# A nanobody against the helical face of a STAS domain

An aspartate on an exposed helix marked this site on the STAS domain-containing protein from Actinomycetes, offering charge and hydrogen bonds beside a patch of leucines. Every structure and binding outcome described here was computed rather than measured.

Target sequence: MGLAGARGVVRLVNTSGRGVLCLAGDVTEQVVAEFHTDHGREPHPVDAVDAGSVTAPSPAALDLVLDHLDAAARQGRVITVRRSPAVVRLLATARRT

Starting nanobody: QVQLVESGGALVQPGGSLRLSCAASGFTYVFSSTRWYRQAPGKEREWVAGILEYFGYTKYEDSVKGRFTISRDDARNTVYLQMNSLKPEDTAVYYCAKMVYSLDHLFYDYWGQGTQVTVSS

This is the structural model for those sequences.
């Protein structure tokens, strides 16, 4: 029997007039679903994504981030994404040819 | 250079089926998201369905859930949208888009030309 990682969270934070989509911990499909229940399914206008404390990203978590990047791009905005080592490893495996 | 070509749009009777294709060329990244959107006359473009191709993770807008299915054929670099039990309200121009994710502040978003789907008796 294994121990689960810290239960994740997704939050919208407004800091110094700057909106940030924050993800931390073990961001499962259920965690993302709870976020949608609380905030709706439409992407929010954010200036950054902070995933620097994510310990286990799920495909749903990546999809959520991509939705926000897509929405920002359609508004002509570039946003930055902070990555954790877990996120970096996942993205590195996805680049294989 | 990335090119996306949609095909498969047609006129069909209510209750009919169509399969749309989104063929990609020039793609060098394995990690991408393909999304289907539609736009009916006088309406805003709306998201319909998406797939994270590397993971096979799919998501559907509530009104098409159970009727539409996204799939992919990696050998042909093509994503399909199988549309069953079509209704008049599904009438729209359907667009595919591909998004290549880059955490280095680059976000690439590619669109096809659109393919017309018309559902009427």
């Amino acid at each position: 029997m294994g121990l689960a990682g810290a239960r994740g969270v997704v939050r919208l934070v407004n800091t110094s007039g700057r909106g940030v989509l924050c993800l931390a911990g073990d961001v499962t499909e259920q965690v993302v679903a709870e976020f949608h229940t609380d905030h709706g399914r439409e992407p929010h206008p954010v200036d950054a994504v902070d995933a620097g404390s994510v310990t286990a990203p799920s495909p749903a978590a990546l999809d959520l981030v991509l939705d926000h990047l897509d929405a920002a791009a359609r508004q002509g905005r570039v946003i930055t994404v902070r990555r954790s080592p877990a996120v970096v490893r996942l993205l590195a495996t996805a680049r294989r040819t | 250079q990335v090119q996306l070509v949609e095909s498969g749009g047609a006129l069909v009777q209510p209750g009919g089926s169509l399969r749309l294709s989104c063929a990609a060329s020039g793609f060098t990244y394995v990690f991408s998201s393909t999304r289907w959107y539609r736009q009916a006359p006088g309406k805003e473009r709306e998201w319909v369905a998406g797939i994270l191709e590397y993971f096979g993770y799919t998501k559907y807008e509530d009104s098409v859930k159970g009727r539409f299915t996204i799939s992919r054929d990696d050998a042909r670099n093509t994503v399909y949208l199988q549309m069953n039990s079509l209704k008049p309200e599904d009438t729209a121009v359907y667009y595919c888009a591909k998004m290549v994710y880059s955490l280095d502040h680059l976000f690439y978003d590619y669109w096809g030309q659109g393919t017309q789907v018309t559902v009427s008796s």

Numbering is sequential along each chain and follows no antibody scheme. That aspartate, target Asp70, initially met binder Arg35, Tyr37, Met99 and Phe107. Each design was built on the running best and compared with it.

## CDR3 beside the acidic helix

H105G+F107Y, both in CDR3, improved predicted binding and became the running best. Tyr107 kept the phenylalanine's contacts with target Leu69, Asp70 and Ala73, reached Leu66, and hydrogen-bonded to Asp70. Gly105 grazed target Arg83, whereas histidine had no steady partner. A hydroxyl suits a carboxylate, but neither replacement was tested alone.

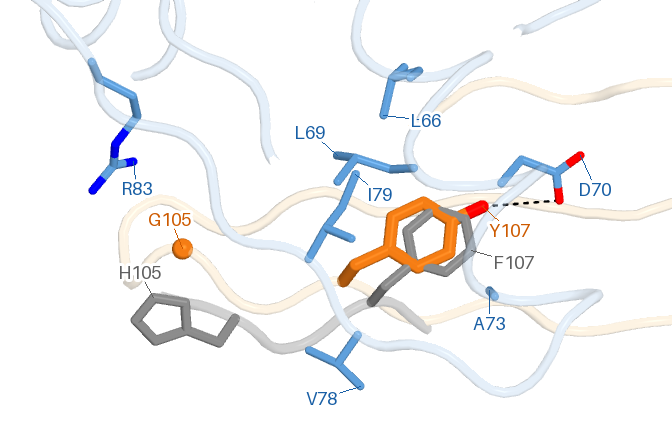
F107Y+H105G, with old side chains in gray, new in orange, and target residues including Leu66, Asp70 and Arg83 in blue. These views use one predicted model apiece and draw its polar contacts as dashes; only those that persist from model to model count as bonds in the text.

D104E in CDR3 gave much higher predicted affinity and was carried forward. Both acids only brushed target Arg83, so local contacts did not explain the gain. Elsewhere, binder Val30 and Glu53 gained hydrogen bonds to target Arg96, in the C-terminal tail.

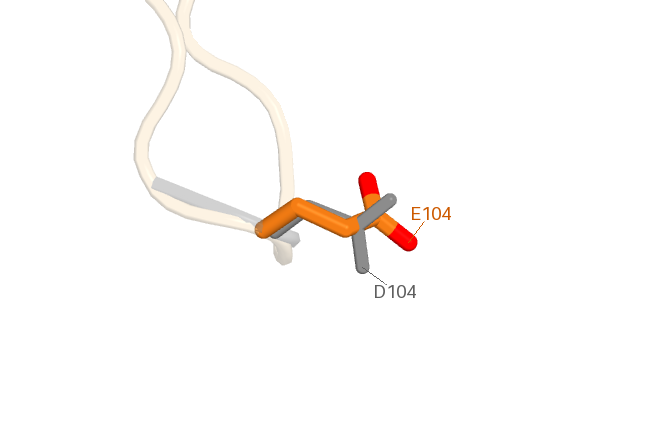
D104E, with no target residue close enough to be drawn.

## CDR2 and its neighbours along the helix

Y57F+M99L, in CDR2 and CDR3, greatly reduced predicted binding. Tyr57 had rested against target Pro59, Ala60 and Asp63, and phenylalanine lost the proline. Leu99 touched target Asp70 as methionine had, while binder Glu53 released target Arg96.

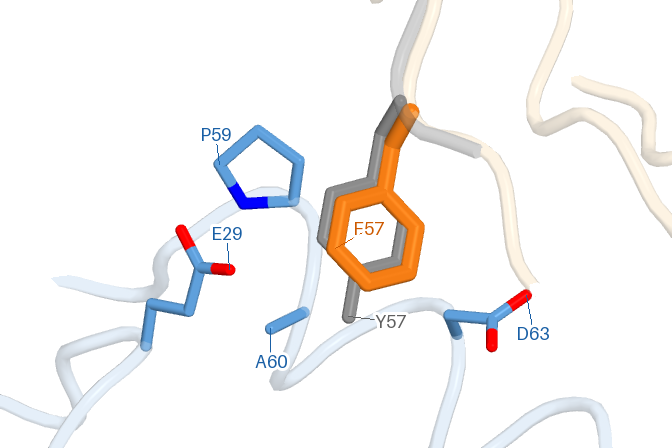
Y57F near target Glu29, Pro59, Ala60 and Asp63.

For Y57F alone, the predicted effect was negative. The ring again lost target Pro59, suggesting that the hydroxyl helped seat it. This milder decline implied that M99L had added to the previous loss.

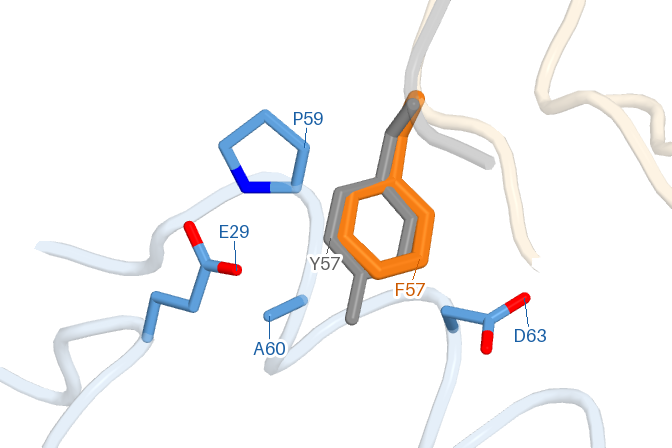
Y57F beside target Pro59, Ala60 and Asp63.

With L52N+S102K, in CDR2 and CDR3, predicted affinity was far lower. Leu52 had lain against target Pro59 and Asp63, and Ser102 had skimmed target Arg83. The new complex could not be modelled reliably, so lost nonpolar contact and lysine-arginine repulsion remained only possible causes.

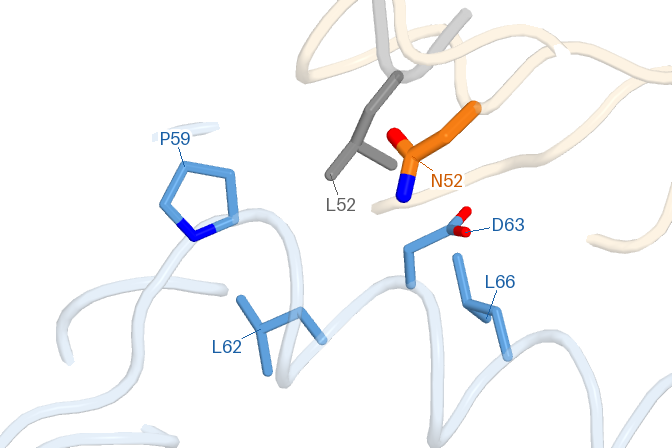
L52N with target Pro59, Leu62, Asp63 and Leu66.

R35N in CDR1 had a strongly negative predicted effect. Arginine had formed salt bridges with target Asp63 and Asp67; asparagine instead hydrogen-bonded to Asp70, and the nanobody shifted. This acidic stretch seemed to favor a long, positive side chain.

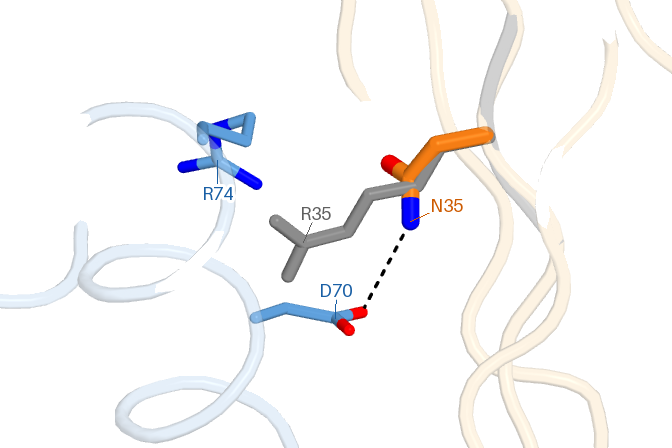
R35N near target Asp70 and Arg74, with the old binder laid onto the new pose.

Predicted binding was sharply reduced by F55Y+L106T, in CDR2 and CDR3. Phe55 had covered target Pro59, Leu62, Leu90 and Ala94. Tyrosine lost Ala94, perhaps because its hydroxyl suited this nonpolar patch poorly. Binder position 106 had no steady partner before or after.

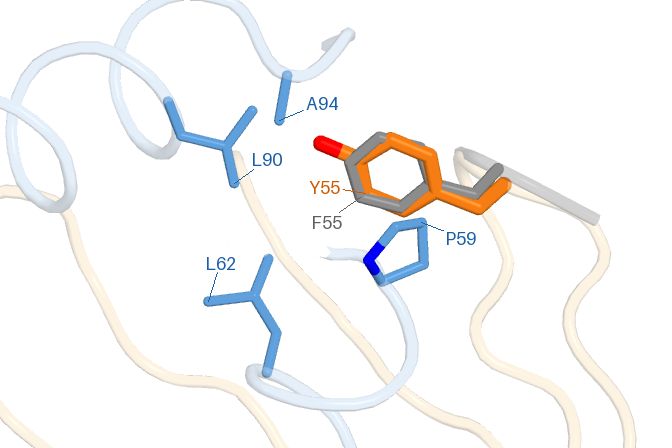
F55Y among target Pro59, Leu62, Leu90 and Ala94.

The CDR2 pair F55Y+Y57F gave much lower predicted affinity. Tyr55 lost target Leu62 and Ala94, while Phe57 this time kept its partners. The decline exceeded that of Y57F alone, again pointing to a cost for the hydroxyl at position 55.

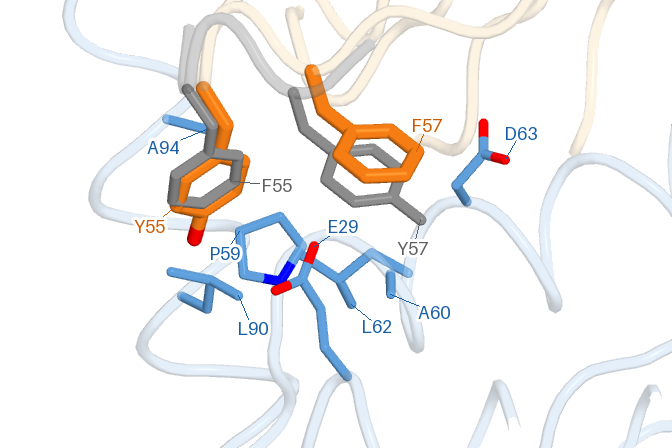
F55Y+Y57F with target residues including Pro59, Asp63, Leu90 and Ala94.

## The target's tail and the adjoining leucines

Y29F+Y57S, in CDR1 and CDR2, markedly reduced predicted binding. Tyr29 had lain along target Arg95, Arg96 and Thr97, but phenylalanine kept only Arg95. The small Ser57 gave up the ring's helix contacts and merely grazed target Arg41. The binder also moved, and either replacement could have been responsible.

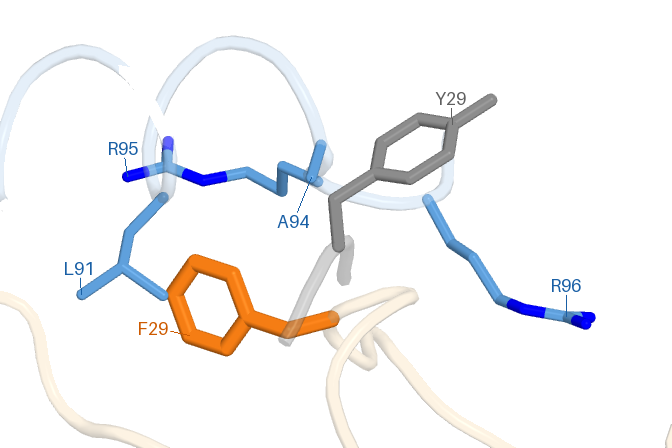
Y29F near target Ala94, Arg95 and Arg96, with the old binder laid onto the new pose.

The predicted effect of T28I in CDR1 was strongly negative. Threonine had lightly touched target Arg96 and Thr97, whereas isoleucine found no lasting contact, and binder Val30 and Glu53 lost their hydrogen bonds to Arg96. A small polar residue may have accommodated the tail better.

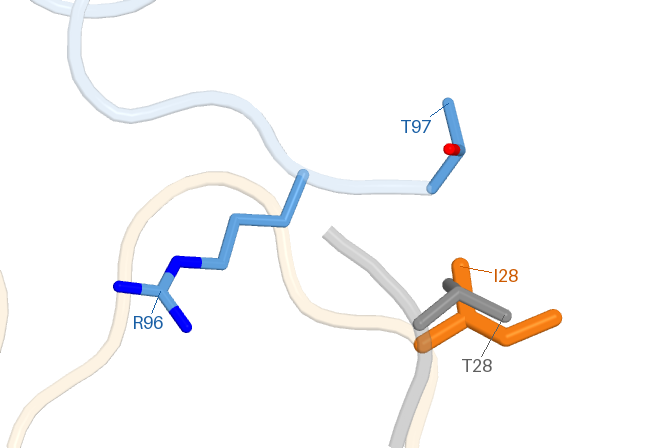
T28I beside target Arg96 and Thr97.

L103V in CDR3 left predicted affinity far lower. Valine preserved leucine's backbone hydrogen bond to target Arg83 and contacts with Leu91 and Ala92, even adding Arg95. These contacts did not explain the decline, though hydrogen bonds to target Arg96 again disappeared elsewhere.

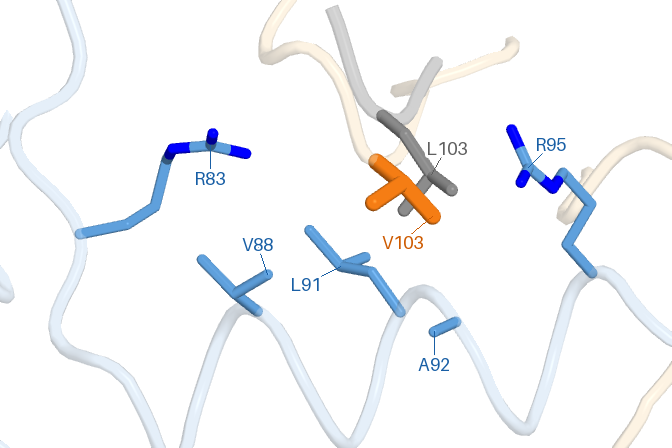
L103V with target Arg83, Leu91, Ala92 and Arg95.

After F31I+M99L, in CDR1 and CDR3, predicted binding was greatly reduced. Phe31 had spanned target Leu62, Leu66, Leu91 and Ala94, and the smaller isoleucine missed Leu66. Position 99 still met target Asp70. Poorer filling of the leucine patch was plausible, but M99L was already suspect.

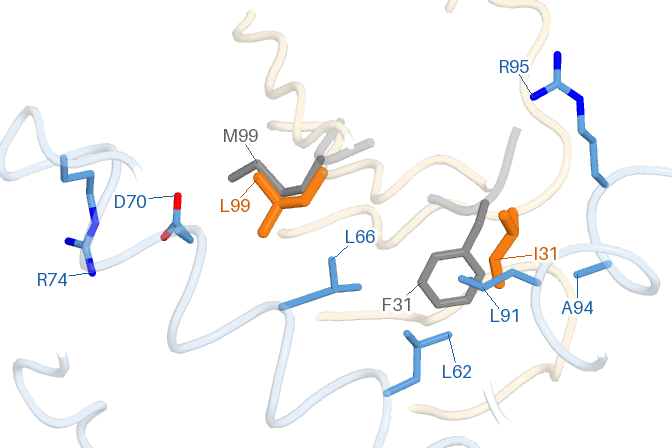
F31I+M99L with target residues including Leu62, Leu66, Asp70 and Leu91.

## The loops around the nonpolar patch

L52V+G105E, in CDR2 and CDR3, had a large negative predicted effect. Valine shortened the side chain facing target Pro59 and Asp63, while glutamate replaced a flexible glycine near target Arg83. No dependable binding arrangement emerged, leaving the cause unresolved.

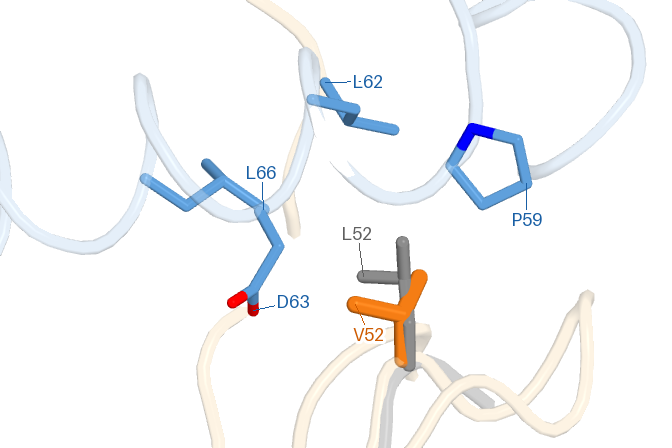
L52V near target Pro59, Leu62, Asp63 and Leu66.

Predicted affinity was much lower with Y101W+Y107V in CDR3. Tryptophan kept most of Tyr101's partners, trading target Leu69 for Val65 and Val87. Val107 retained only target Leu69 and lost the Asp70 hydrogen bond. Either added bulk or the missing tyrosine at 107 could have mattered.

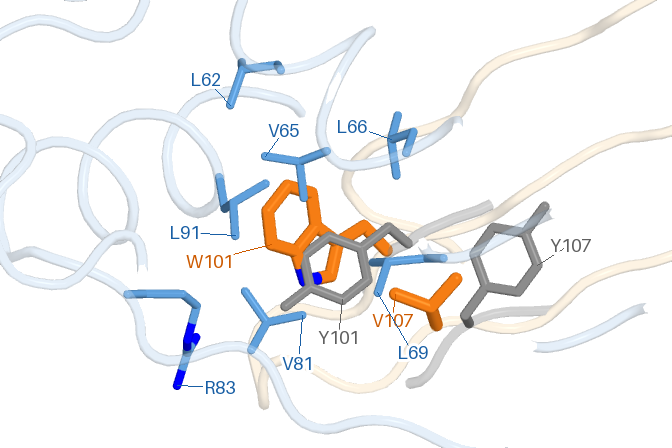
Y101W+Y107V with target residues including Val65, Leu69, Val81 and Leu91.

E53T+L103I, in CDR2 and CDR3, reduced predicted binding substantially. Threonine lost glutamate's hold on target Arg96, and Ile103 lost target Leu91 as the binder shifted. Like valine, isoleucine branches near the backbone, which may have suited position 103 poorly.

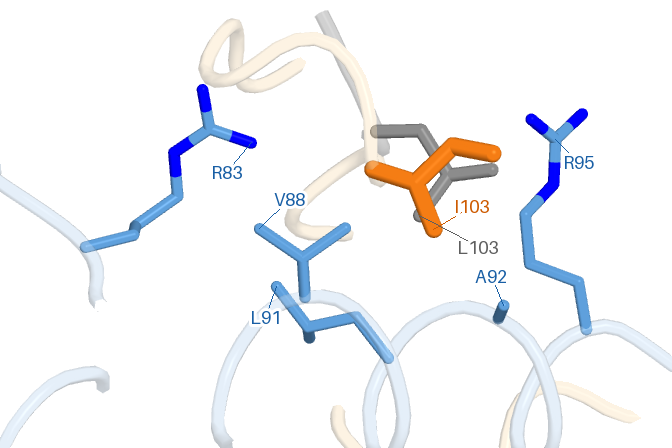
L103I near target Arg83, Val88, Leu91 and Ala92.

For V30D+F55I, in CDR1 and CDR2, the predicted effect was strongly negative. Asp30 exchanged valine's backbone hydrogen bond with target Arg96 for a salt bridge to Arg95. Of Phe55's partners, isoleucine kept only target Pro59. The new charge pair apparently could not offset these losses.

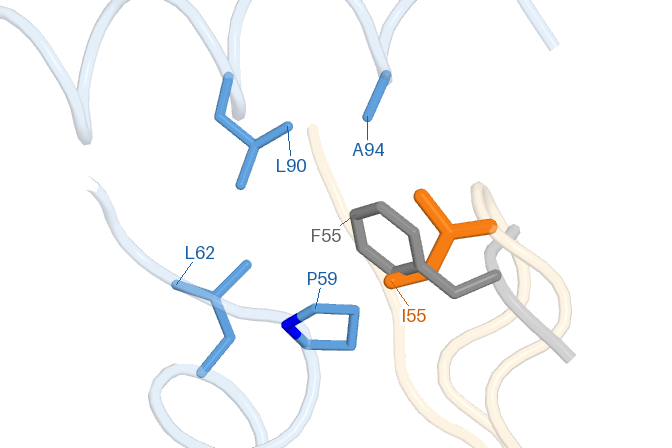
F55I with target Pro59, Leu62, Leu90 and Ala94.

Y29L+Y101L, in CDR1 and CDR3, gave higher predicted affinity and became the running best. Leu29 preserved tyrosine's tail contacts. Leu101 kept target Val81 and Leu91 but released Leu66, Leu69 and Arg83. Meanwhile, binder Glu104 and Gly105 gained backbone hydrogen bonds to target Arg83 and Val81, respectively, and binder Leu106 met target Thr80. A smaller residue at 101 may have let CDR3 settle against this strand, although neither replacement was isolated.

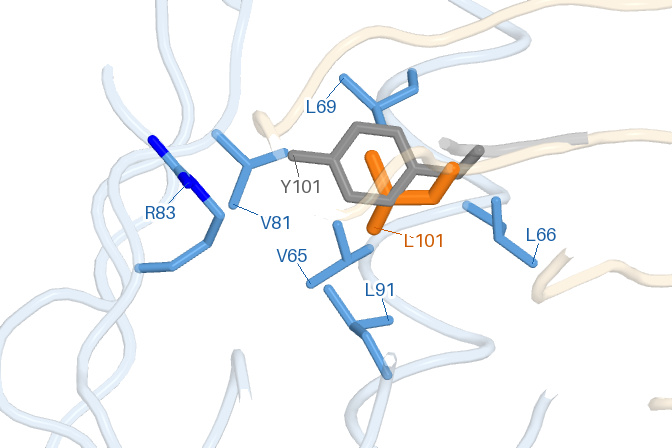
Y101L with target residues including Leu66, Val81, Arg83 and Leu91.

With F31I+G56D, in CDR1 and CDR2, predicted binding was sharply reduced. Ile31 again lost target Leu66, and binder Val30 lost its bond to target Arg96. Position 56 had no steady contact in either form, though replacing glycine could have strained the loop.

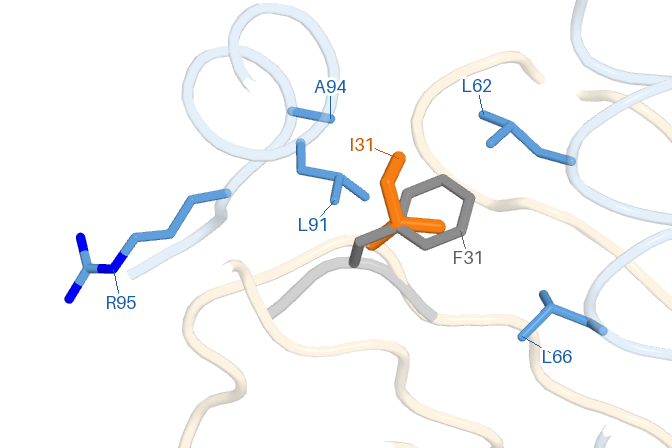
F31I among target Leu62, Leu66, Leu91 and Ala94.

## The whole interface

The best design overall carried Y29L+Y101L+D104E+H105G+F107Y. Its predicted affinity was far higher than the starting nanobody's, and its interface was modelled with confidence.

Final nanobody: QVQLVESGGALVQPGGSLRLSCAASGFTLVFSSTRWYRQAPGKEREWVAGILEYFGYTKYEDSVKGRFTISRDDARNTVYLQMNSLKPEDTAVYYCAKMVLSLEGLYYDYWGQGTQVTVSS

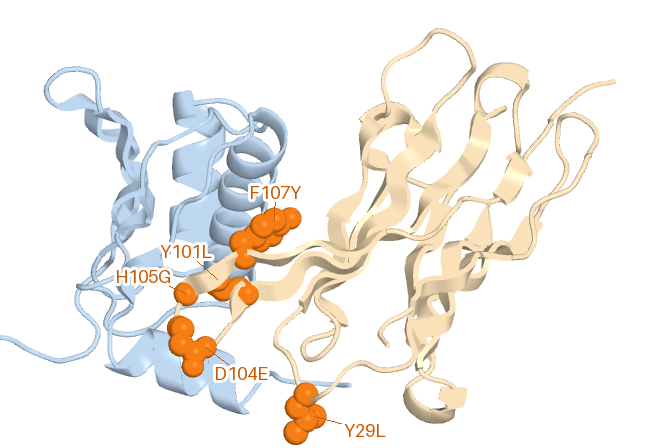
The final complex, with the target pale blue, the binder pale orange, and side chains that differ from the start as orange spheres.

Against the target's acidic helix, the predictions favored positive charge at binder position 35 and tyrosines at 57 and 107, with Tyr37, Leu52 and Lys59 also in contact. Over the nonpolar patch, they favored designs with Phe31, Phe55 and Leu103. Leu101, Glu104 and Gly105 accompanied backbone bonding to the target's strand, while Thr28, Leu29 and Val30 accompanied a hold on its tail.

The predictions disfavored designs that neutralized binder position 35, shrank the phenylalanines, added a hydroxyl at 55, removed one at 57, or put leucine at 99, though several of these lessons came from paired replacements. Their most frequent warning sign was lost contact with target Arg96, even after a replacement elsewhere in the binder.